The target is a polymerase beta nucleotidyltransferase domain-containing protein from Alteromonadales.

Target sequence: MEMNRALKNEFDNTGLEADTIELLRLTFSKLPSVKRVVLYGSRAKGTHKLGSDIDITVELEDASQGSLATLFRIQEAIEDLDLIYKFDISLKNDIQNDTLIHHIERVGKTIYQRAPS

Starting minibinder, the first baseline: SREERRAARAIRYIEELVRVLKNSDSLFALEDAREFSQGYVDNDRSAPPVKRVAREAIAKVEARIAELRAQ

Structure prediction before any mutation:
Amino acid sequence: MEMNRALKNEFDNTGLEADTIELLRLTFSKLPSVKRVVLYGSRAKGTHKLGSDIDITVELEDASQGSLATLFRIQEAIEDLDLIYKFDISLKNDIQNDTLIHHIERVGKTIYQRAPS
Amino acid sequence: SREERRAARAIRYIEELVRVLKNSDSLFALEDAREFSQGYVDNDRSAPPVKRVAREAIAKVEARIAELRAQ
Repeated sequence: MEMNRALKNEFDNTGLEADTIELLRLTFSKLPSVKRVVLYGSRAKGTHKLGSDIDITVELEDASQGSLATLFRIQEAIEDLDLIYKFDISLKNDIQNDTLIHHIERVGKTIYQRAPS
Repeated sequence: SREERRAARAIRYIEELVRVLKNSDSLFALEDAREFSQGYVDNDRSAPPVKRVAREAIAKVEARIAELRAQ
């Protein structure tokens, strides 16, 4: 993982350690349907409290692959890491609240982005 | 144990898929649930109770698919 200290570390105030971010990135890289993963909510804003959930939303390579089974594959992969955090995971295309979509776009922090094939 | 927790989680996901999709009209969603469950059957590291639940889920999903195709 690259740490850009000339600019503030993008994840400094999230409560997520660099090793945790790298583990998440590796895990998502093994899920071919996953294009992009964005952290949002209190951890992305740096306002989280002890025990706050990790709010992430997942953009799929092909939105038509959105399904409950796809969501469960992602949830299971993260849960199998046995991290101490509780994740709140959604598929981006399932979000219907325009205010939330705009919030994610404005303040979200990208954890993972698959390189174009 | 960790392995027991992993098995319990897998069983909950499989059972939730079946619960949501048992009367579905979507062949896509049913086929996707079948493939999800088949993944556990095909994985040698899956605990025996997980494989049993997955096989039962596959049978239920396949029965629903057959109903839709007979219409």

Every structure and effect described here comes from computer prediction of the binding interface, not from measurement.

Problem. The binder's F36, on helix 2, rests against target A69, F72 and R73, while its D42 makes no lasting contact. What follows from F36→M with D42→E?

Solution. Predicted binding is weaker. M36 keeps the same neighbors, E42 stays clear, and binder D32 gains a backbone hydrogen bond with target R73. A flexible chain may fill this site less well than a ring, though the mutations are not separated.

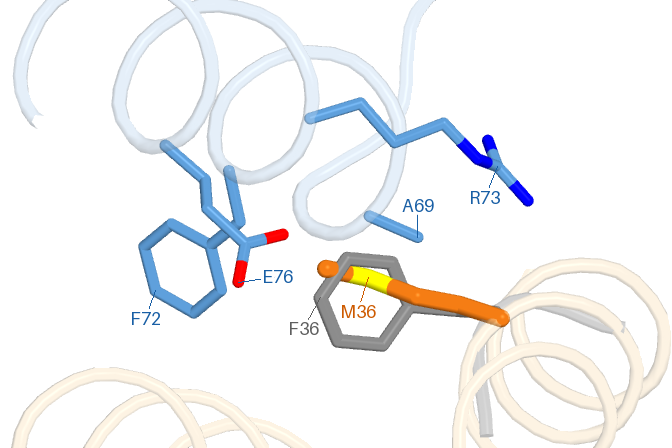
F36→M beside target A69, F72, R73 and E76, with the old side chain gray, the new one orange and target residues blue. Here and below, any dashes link polar atoms that lie close in one sampled model; some don't hold up in repeat predictions, and the text doesn't count them.

Problem. Binder E35, on helix 2, only grazes target R73. What does E35→D do?

Solution. Predicted binding is essentially unchanged, and the baseline stays. D35 also grazes R73, so the acid's length seems to matter little.

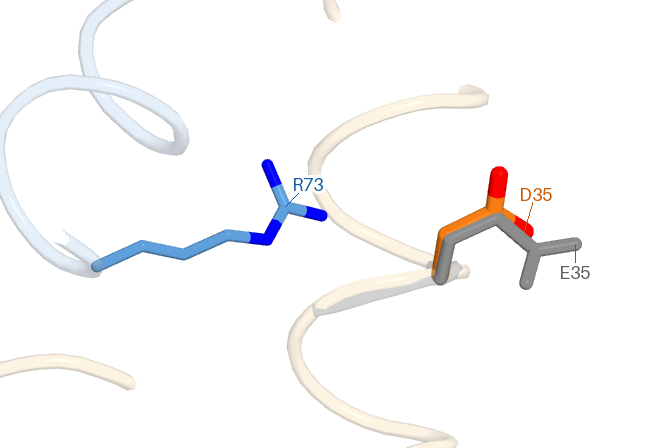
E35→D near target R73.

Problem. Binder L17, on helix 1, nestles against target L68, A69 and F72, sharing the last two with F36. How does L17→Q with F36→T fare?

Solution. It is a far poorer predicted binder, with no reliable placement on the target. Putting polar groups at both positions probably leaves this hydrophobic patch poorly covered.

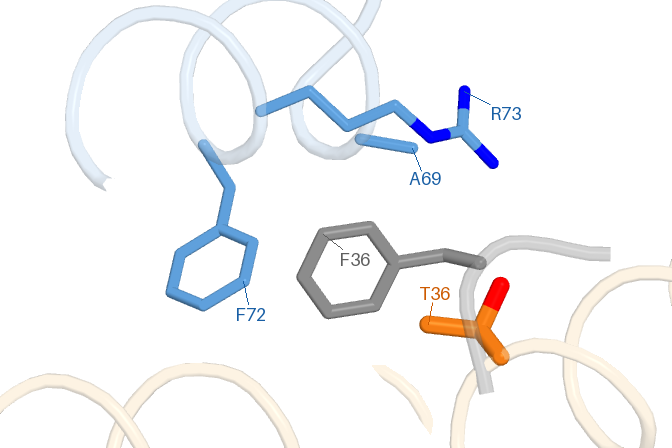
F36→T with target A69, F72 and R73.

Problem. Binder Y13, on helix 1, lies against target F72, E76 and E79 and hydrogen-bonds to E79. What happens with Y13→M plus F36→W, at the position facing A69, F72 and R73?

Solution. Predicted binding stays about level, so neither is kept. M13 touches F72, Q75 and E76 but loses E79. W36 retains its neighbors and hydrogen-bonds to E76, and D32 adds the backbone bond with R73. Gains and losses may cancel.

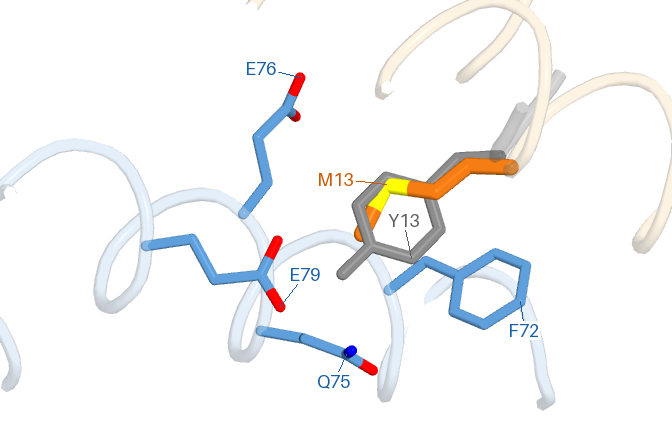
Y13→M with target F72, Q75, E76 and E79.

Problem. Binder I11, on helix 1, has no stable contact with the target. Does I11→L matter?

Solution. The candidate is a better predicted binder and becomes the baseline. L11 is not in contact either, but binder R9 now meets target E76 and forms a salt bridge with it. Leucine suits helices better than isoleucine and may help seat helix 1.

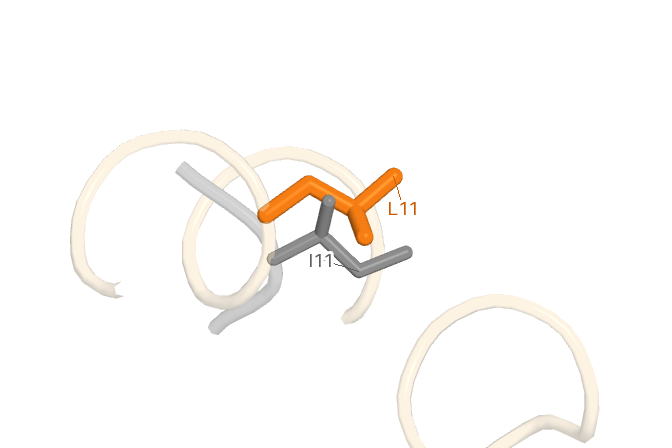
I11→L, with no target residue close enough to draw.

Problem. What does L17→Q do alone, where the binder's leucine covers target L68, A69 and F72?

Solution. It weakens predicted binding. Q17 reaches A69 and F72 but not L68. Binder Y13 gains a hydrogen bond to target Q75, while D32 loses one to T70. A polar amide is probably a poor partner for this greasy surface.

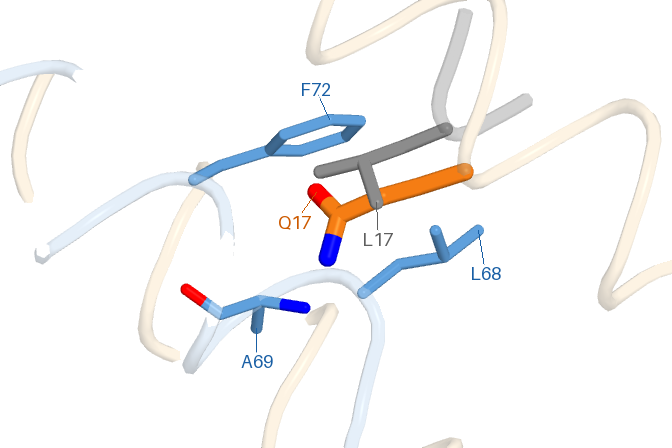
L17→Q with target L68, A69 and F72.

Problem. Binder D25 and R45 sit in loops, neither holding a contact with the target. What comes of D25→E with R45→E?

Solution. Predicted binding is stronger, and both mutations join the baseline. Neither glutamate engages the target, so the contacts do not explain the gain.

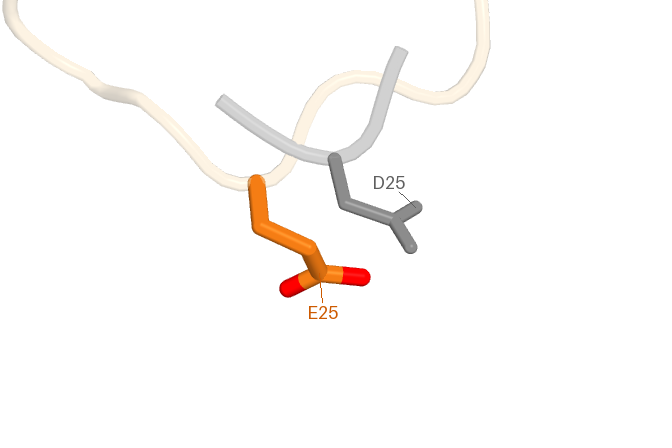
D25→E, with no target residue within drawing range.

Problem. Binder L17 meets target L68, A69 and F72, and E35 skims R73. How does L17→D with E35→M compare?

Solution. Predicted binding is much weaker, and the binder finds no dependable position. Burying a charge among hydrophobic residues is the likely cost, consistent with L17→Q, though M35 may contribute.

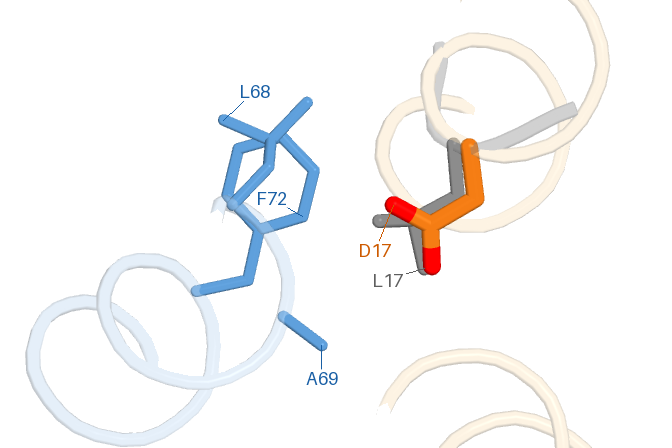
L17→D, laid onto the baseline's pose, with target L68, A69 and F72.

Problem. Binder R9, on helix 1, forms salt bridges with target E76, E79 and D80, while E35 lies at the edge of R73. What about R9→K with E35→R?

Solution. This candidate is a much poorer predicted binder. K9 touches E79 without any salt bridge, and R35 brings positive charge close to R73. Lysine probably cannot span the acids as arginine's broad tip does, and repulsion may add to the loss.

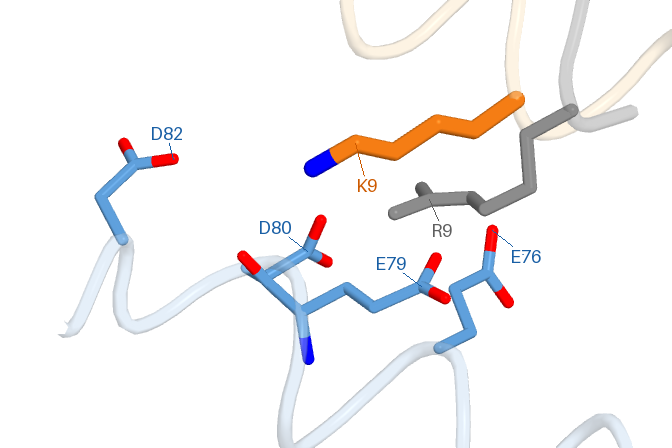
R9→K with target E76, E79, D80 and D82.

Problem. In the current baseline, binder Y13 touches target F72 and hydrogen-bonds to E79, and E35 still grazes R73. What results from Y13→F with E35→D?

Solution. Stronger binding is predicted, and both are carried forward. F13 gives up the hydrogen bond but lies against F72, Q75 and E76, while D35 remains marginal. Binder F36 now reaches E76, although R9 loses its salt bridge there. Since E35→D alone was neutral on an earlier baseline, a snugger ring at 13 is the likelier cause.

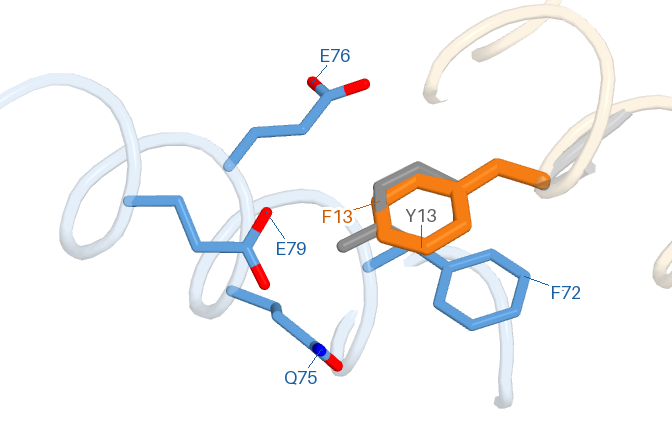
Y13→F with target F72, Q75, E76 and E79.

Problem. Binder V53, on helix 3, keeps no contact with the target. What is the effect of V53→L?

Solution. There is no appreciable change in predicted binding, and valine stays. L53 is likewise outside the interface.

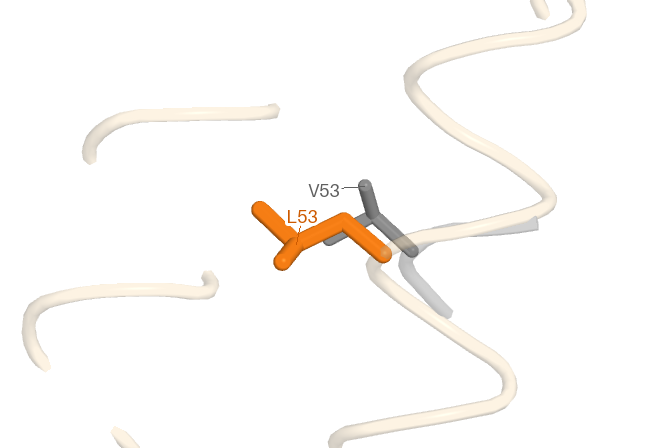
V53→L, with no target residue near enough to show.

Problem. Binder E16, on helix 1, leans on target F72. D32, on helix 2, touches A69, hydrogen-bonds to S67 and T70, and holds R73 through a salt bridge and a backbone hydrogen bond. How does E16→V with D32→L fare?

Solution. Predicted binding falls sharply, leaving no trustworthy arrangement of the complex. Leucine cannot reproduce the carboxylate's polar bonds, which probably matters most, but valine's poor fit in helices could also count.

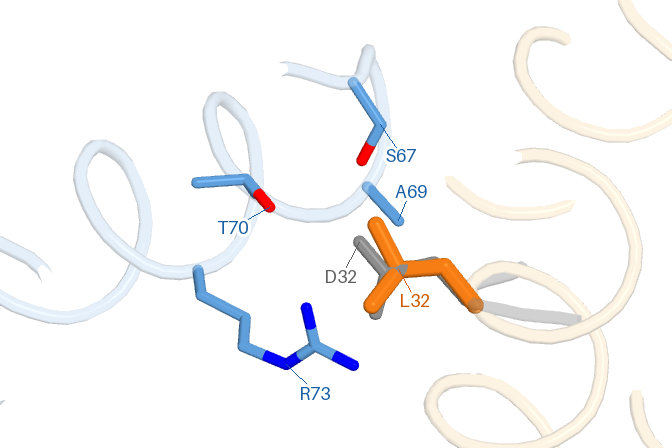
D32→L, superimposed on the baseline's pose, with target S67, A69, T70 and R73.

Problem. Binder F13 covers target F72, Q75 and E76, and E16 also touches F72. What if they trade side chains, F13→E and E16→F?

Solution. The swap gives a poorer predicted binder. F16 touches L68 as well as F72. E13 keeps F72 and E76 but sets its negative charge beside E76, and binder R9 no longer lies snugly against E79. Repulsion plausibly outweighs the added hydrophobic contact.

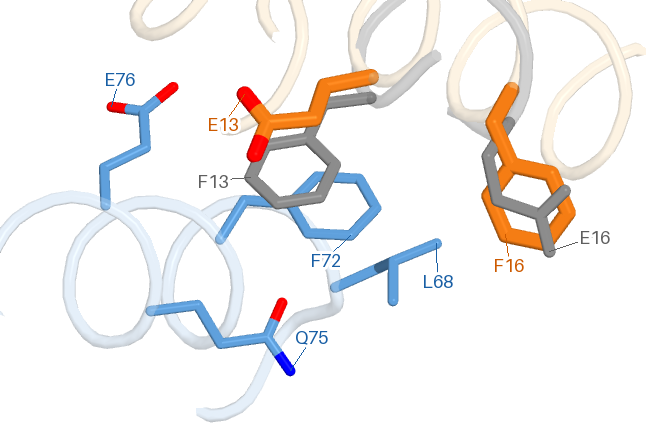
F13→E and E16→F with target L68, F72, Q75 and E76.

Problem. Binder F28, on helix 2, rests on target loop residue Q65, and F13 on F72, Q75 and E76. What do F13→R and F28→R do together?

Solution. Predicted binding is far weaker. R13 touches F72 and E76, hydrogen-bonds to Q75 and forms a salt bridge with E79, but R28 only brushes S64 and Q65. Binder R9 loses its E76 contact and D80 salt bridge, and R2 its hydrogen bond to the D80 backbone. R13 may crowd R9, and losing either ring may also cost.

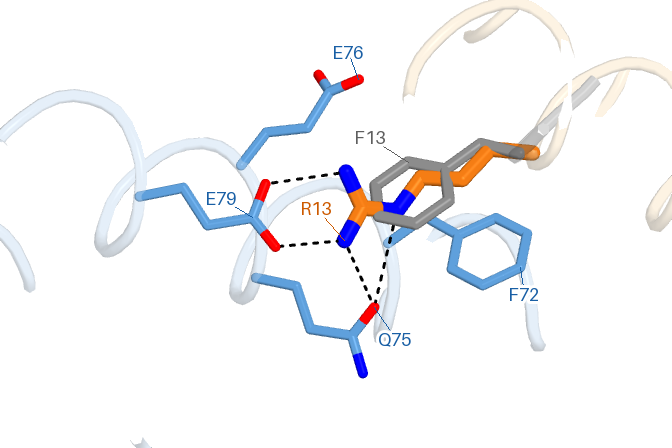
F13→R with target F72, Q75, E76 and E79.

Problem. Binder R9 now lies against target E76 and E79, with salt bridges to E79 and D80. What does R9→D do?

Solution. It makes a far poorer predicted binder, one that cannot be placed with confidence. The likely reason is that aspartate removes the salt bridges and points a negative charge at an acidic cluster.

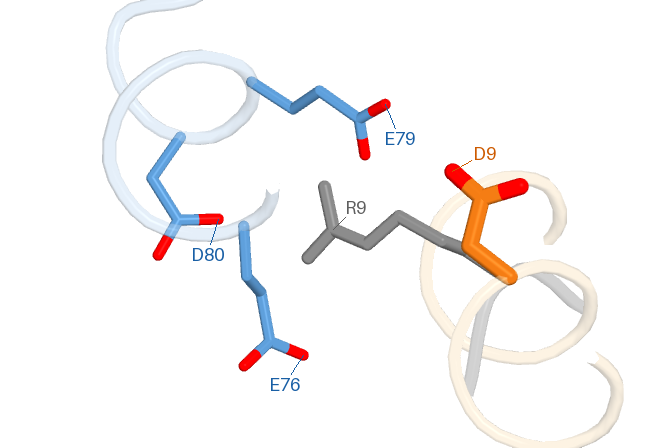
R9→D with target E76, E79 and D80.

Problem. Binder R6, on helix 1, forms a salt bridge with target D80, and A33, on helix 2, scarcely reaches A69. What follows from R6→Q with A33→Y?

Solution. Much weaker binding is predicted. Q6 offers D80 only a hydrogen bond, and Y33 presses on A69. Binder R9 regains its E76 salt bridge, but D32 loses contact with A69 and R2 its close fit against D82. The lost charge, crowding by tyrosine, or both could be responsible.

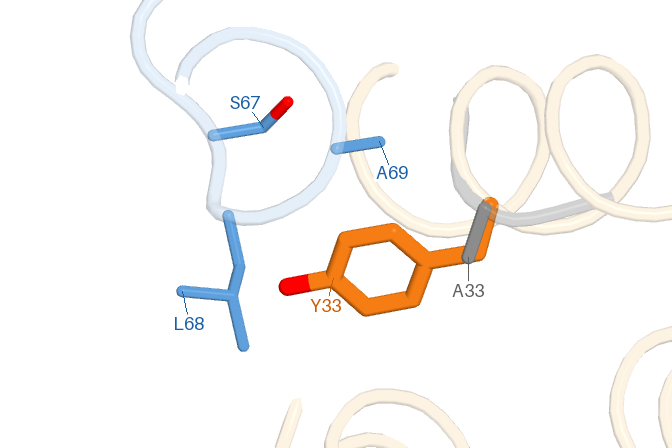
A33→Y with target S67, L68 and A69.

Problem. Binder A29, on helix 2, lightly touches target S67, and F13 sits against F72, Q75 and E76. How does F13→W with A29→K compare?

Solution. The candidate is a poorer predicted binder. W13 keeps the same partners, and K29 only skims G66 and S67. Binder R9 recovers the E76 salt bridge, but D32 loses A69 and F36 loses E76. The added bulk may nudge helix 2 away.

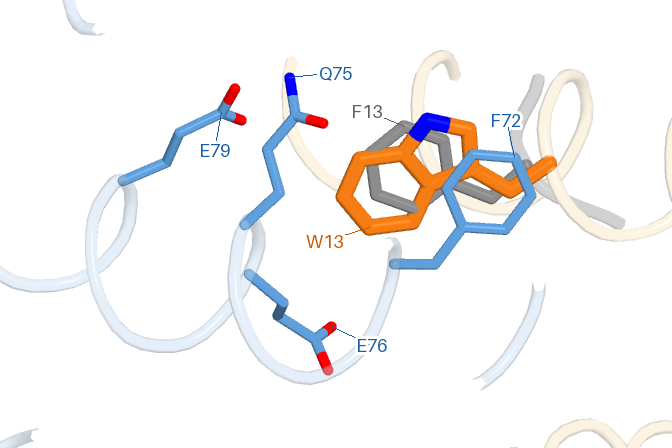
F13→W with target F72, Q75, E76 and E79.

The best design carries I11→L, Y13→F, D25→E, E35→D and R45→E. It is a far better predicted binder than the start, with a confidently modelled interface.

Final sequence: SREERRAARALRFIEELVRVLKNSESLFALEDARDFSQGYVDNDESAPPVKRVAREAIAKVEARIAELRAQ

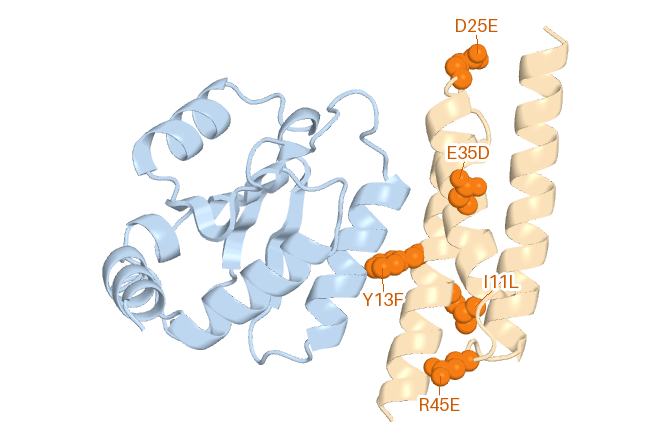
The final complex, with the target pale blue, the binder pale orange and side chains that differ from the start as orange spheres.

The predictions favor hydrophobic cover for the target's L68, A69 and F72: leucine at binder position 17 and phenylalanine at 13 and 36, flanked by V20 and E16. They also favor complementary charge, with arginines at 2, 6 and 9 facing target E79, D80 and D82, and aspartate at 32 engaging S67, T70 and R73. Binder F28 against Q65 and Y40 hydrogen-bonded to E76 complete the interface. Positions outside it can help too, as L11 and the E25/E45 pair suggest.

The clearest things to avoid are a polar side chain at 17 and an acid at 9. Candidates with a charge at 13, arginine at 28 or 35, bulk at 29 or 33, or a replacement for R6 or D32 also have weaker predicted binding, though each of those mutations is seen only alongside another.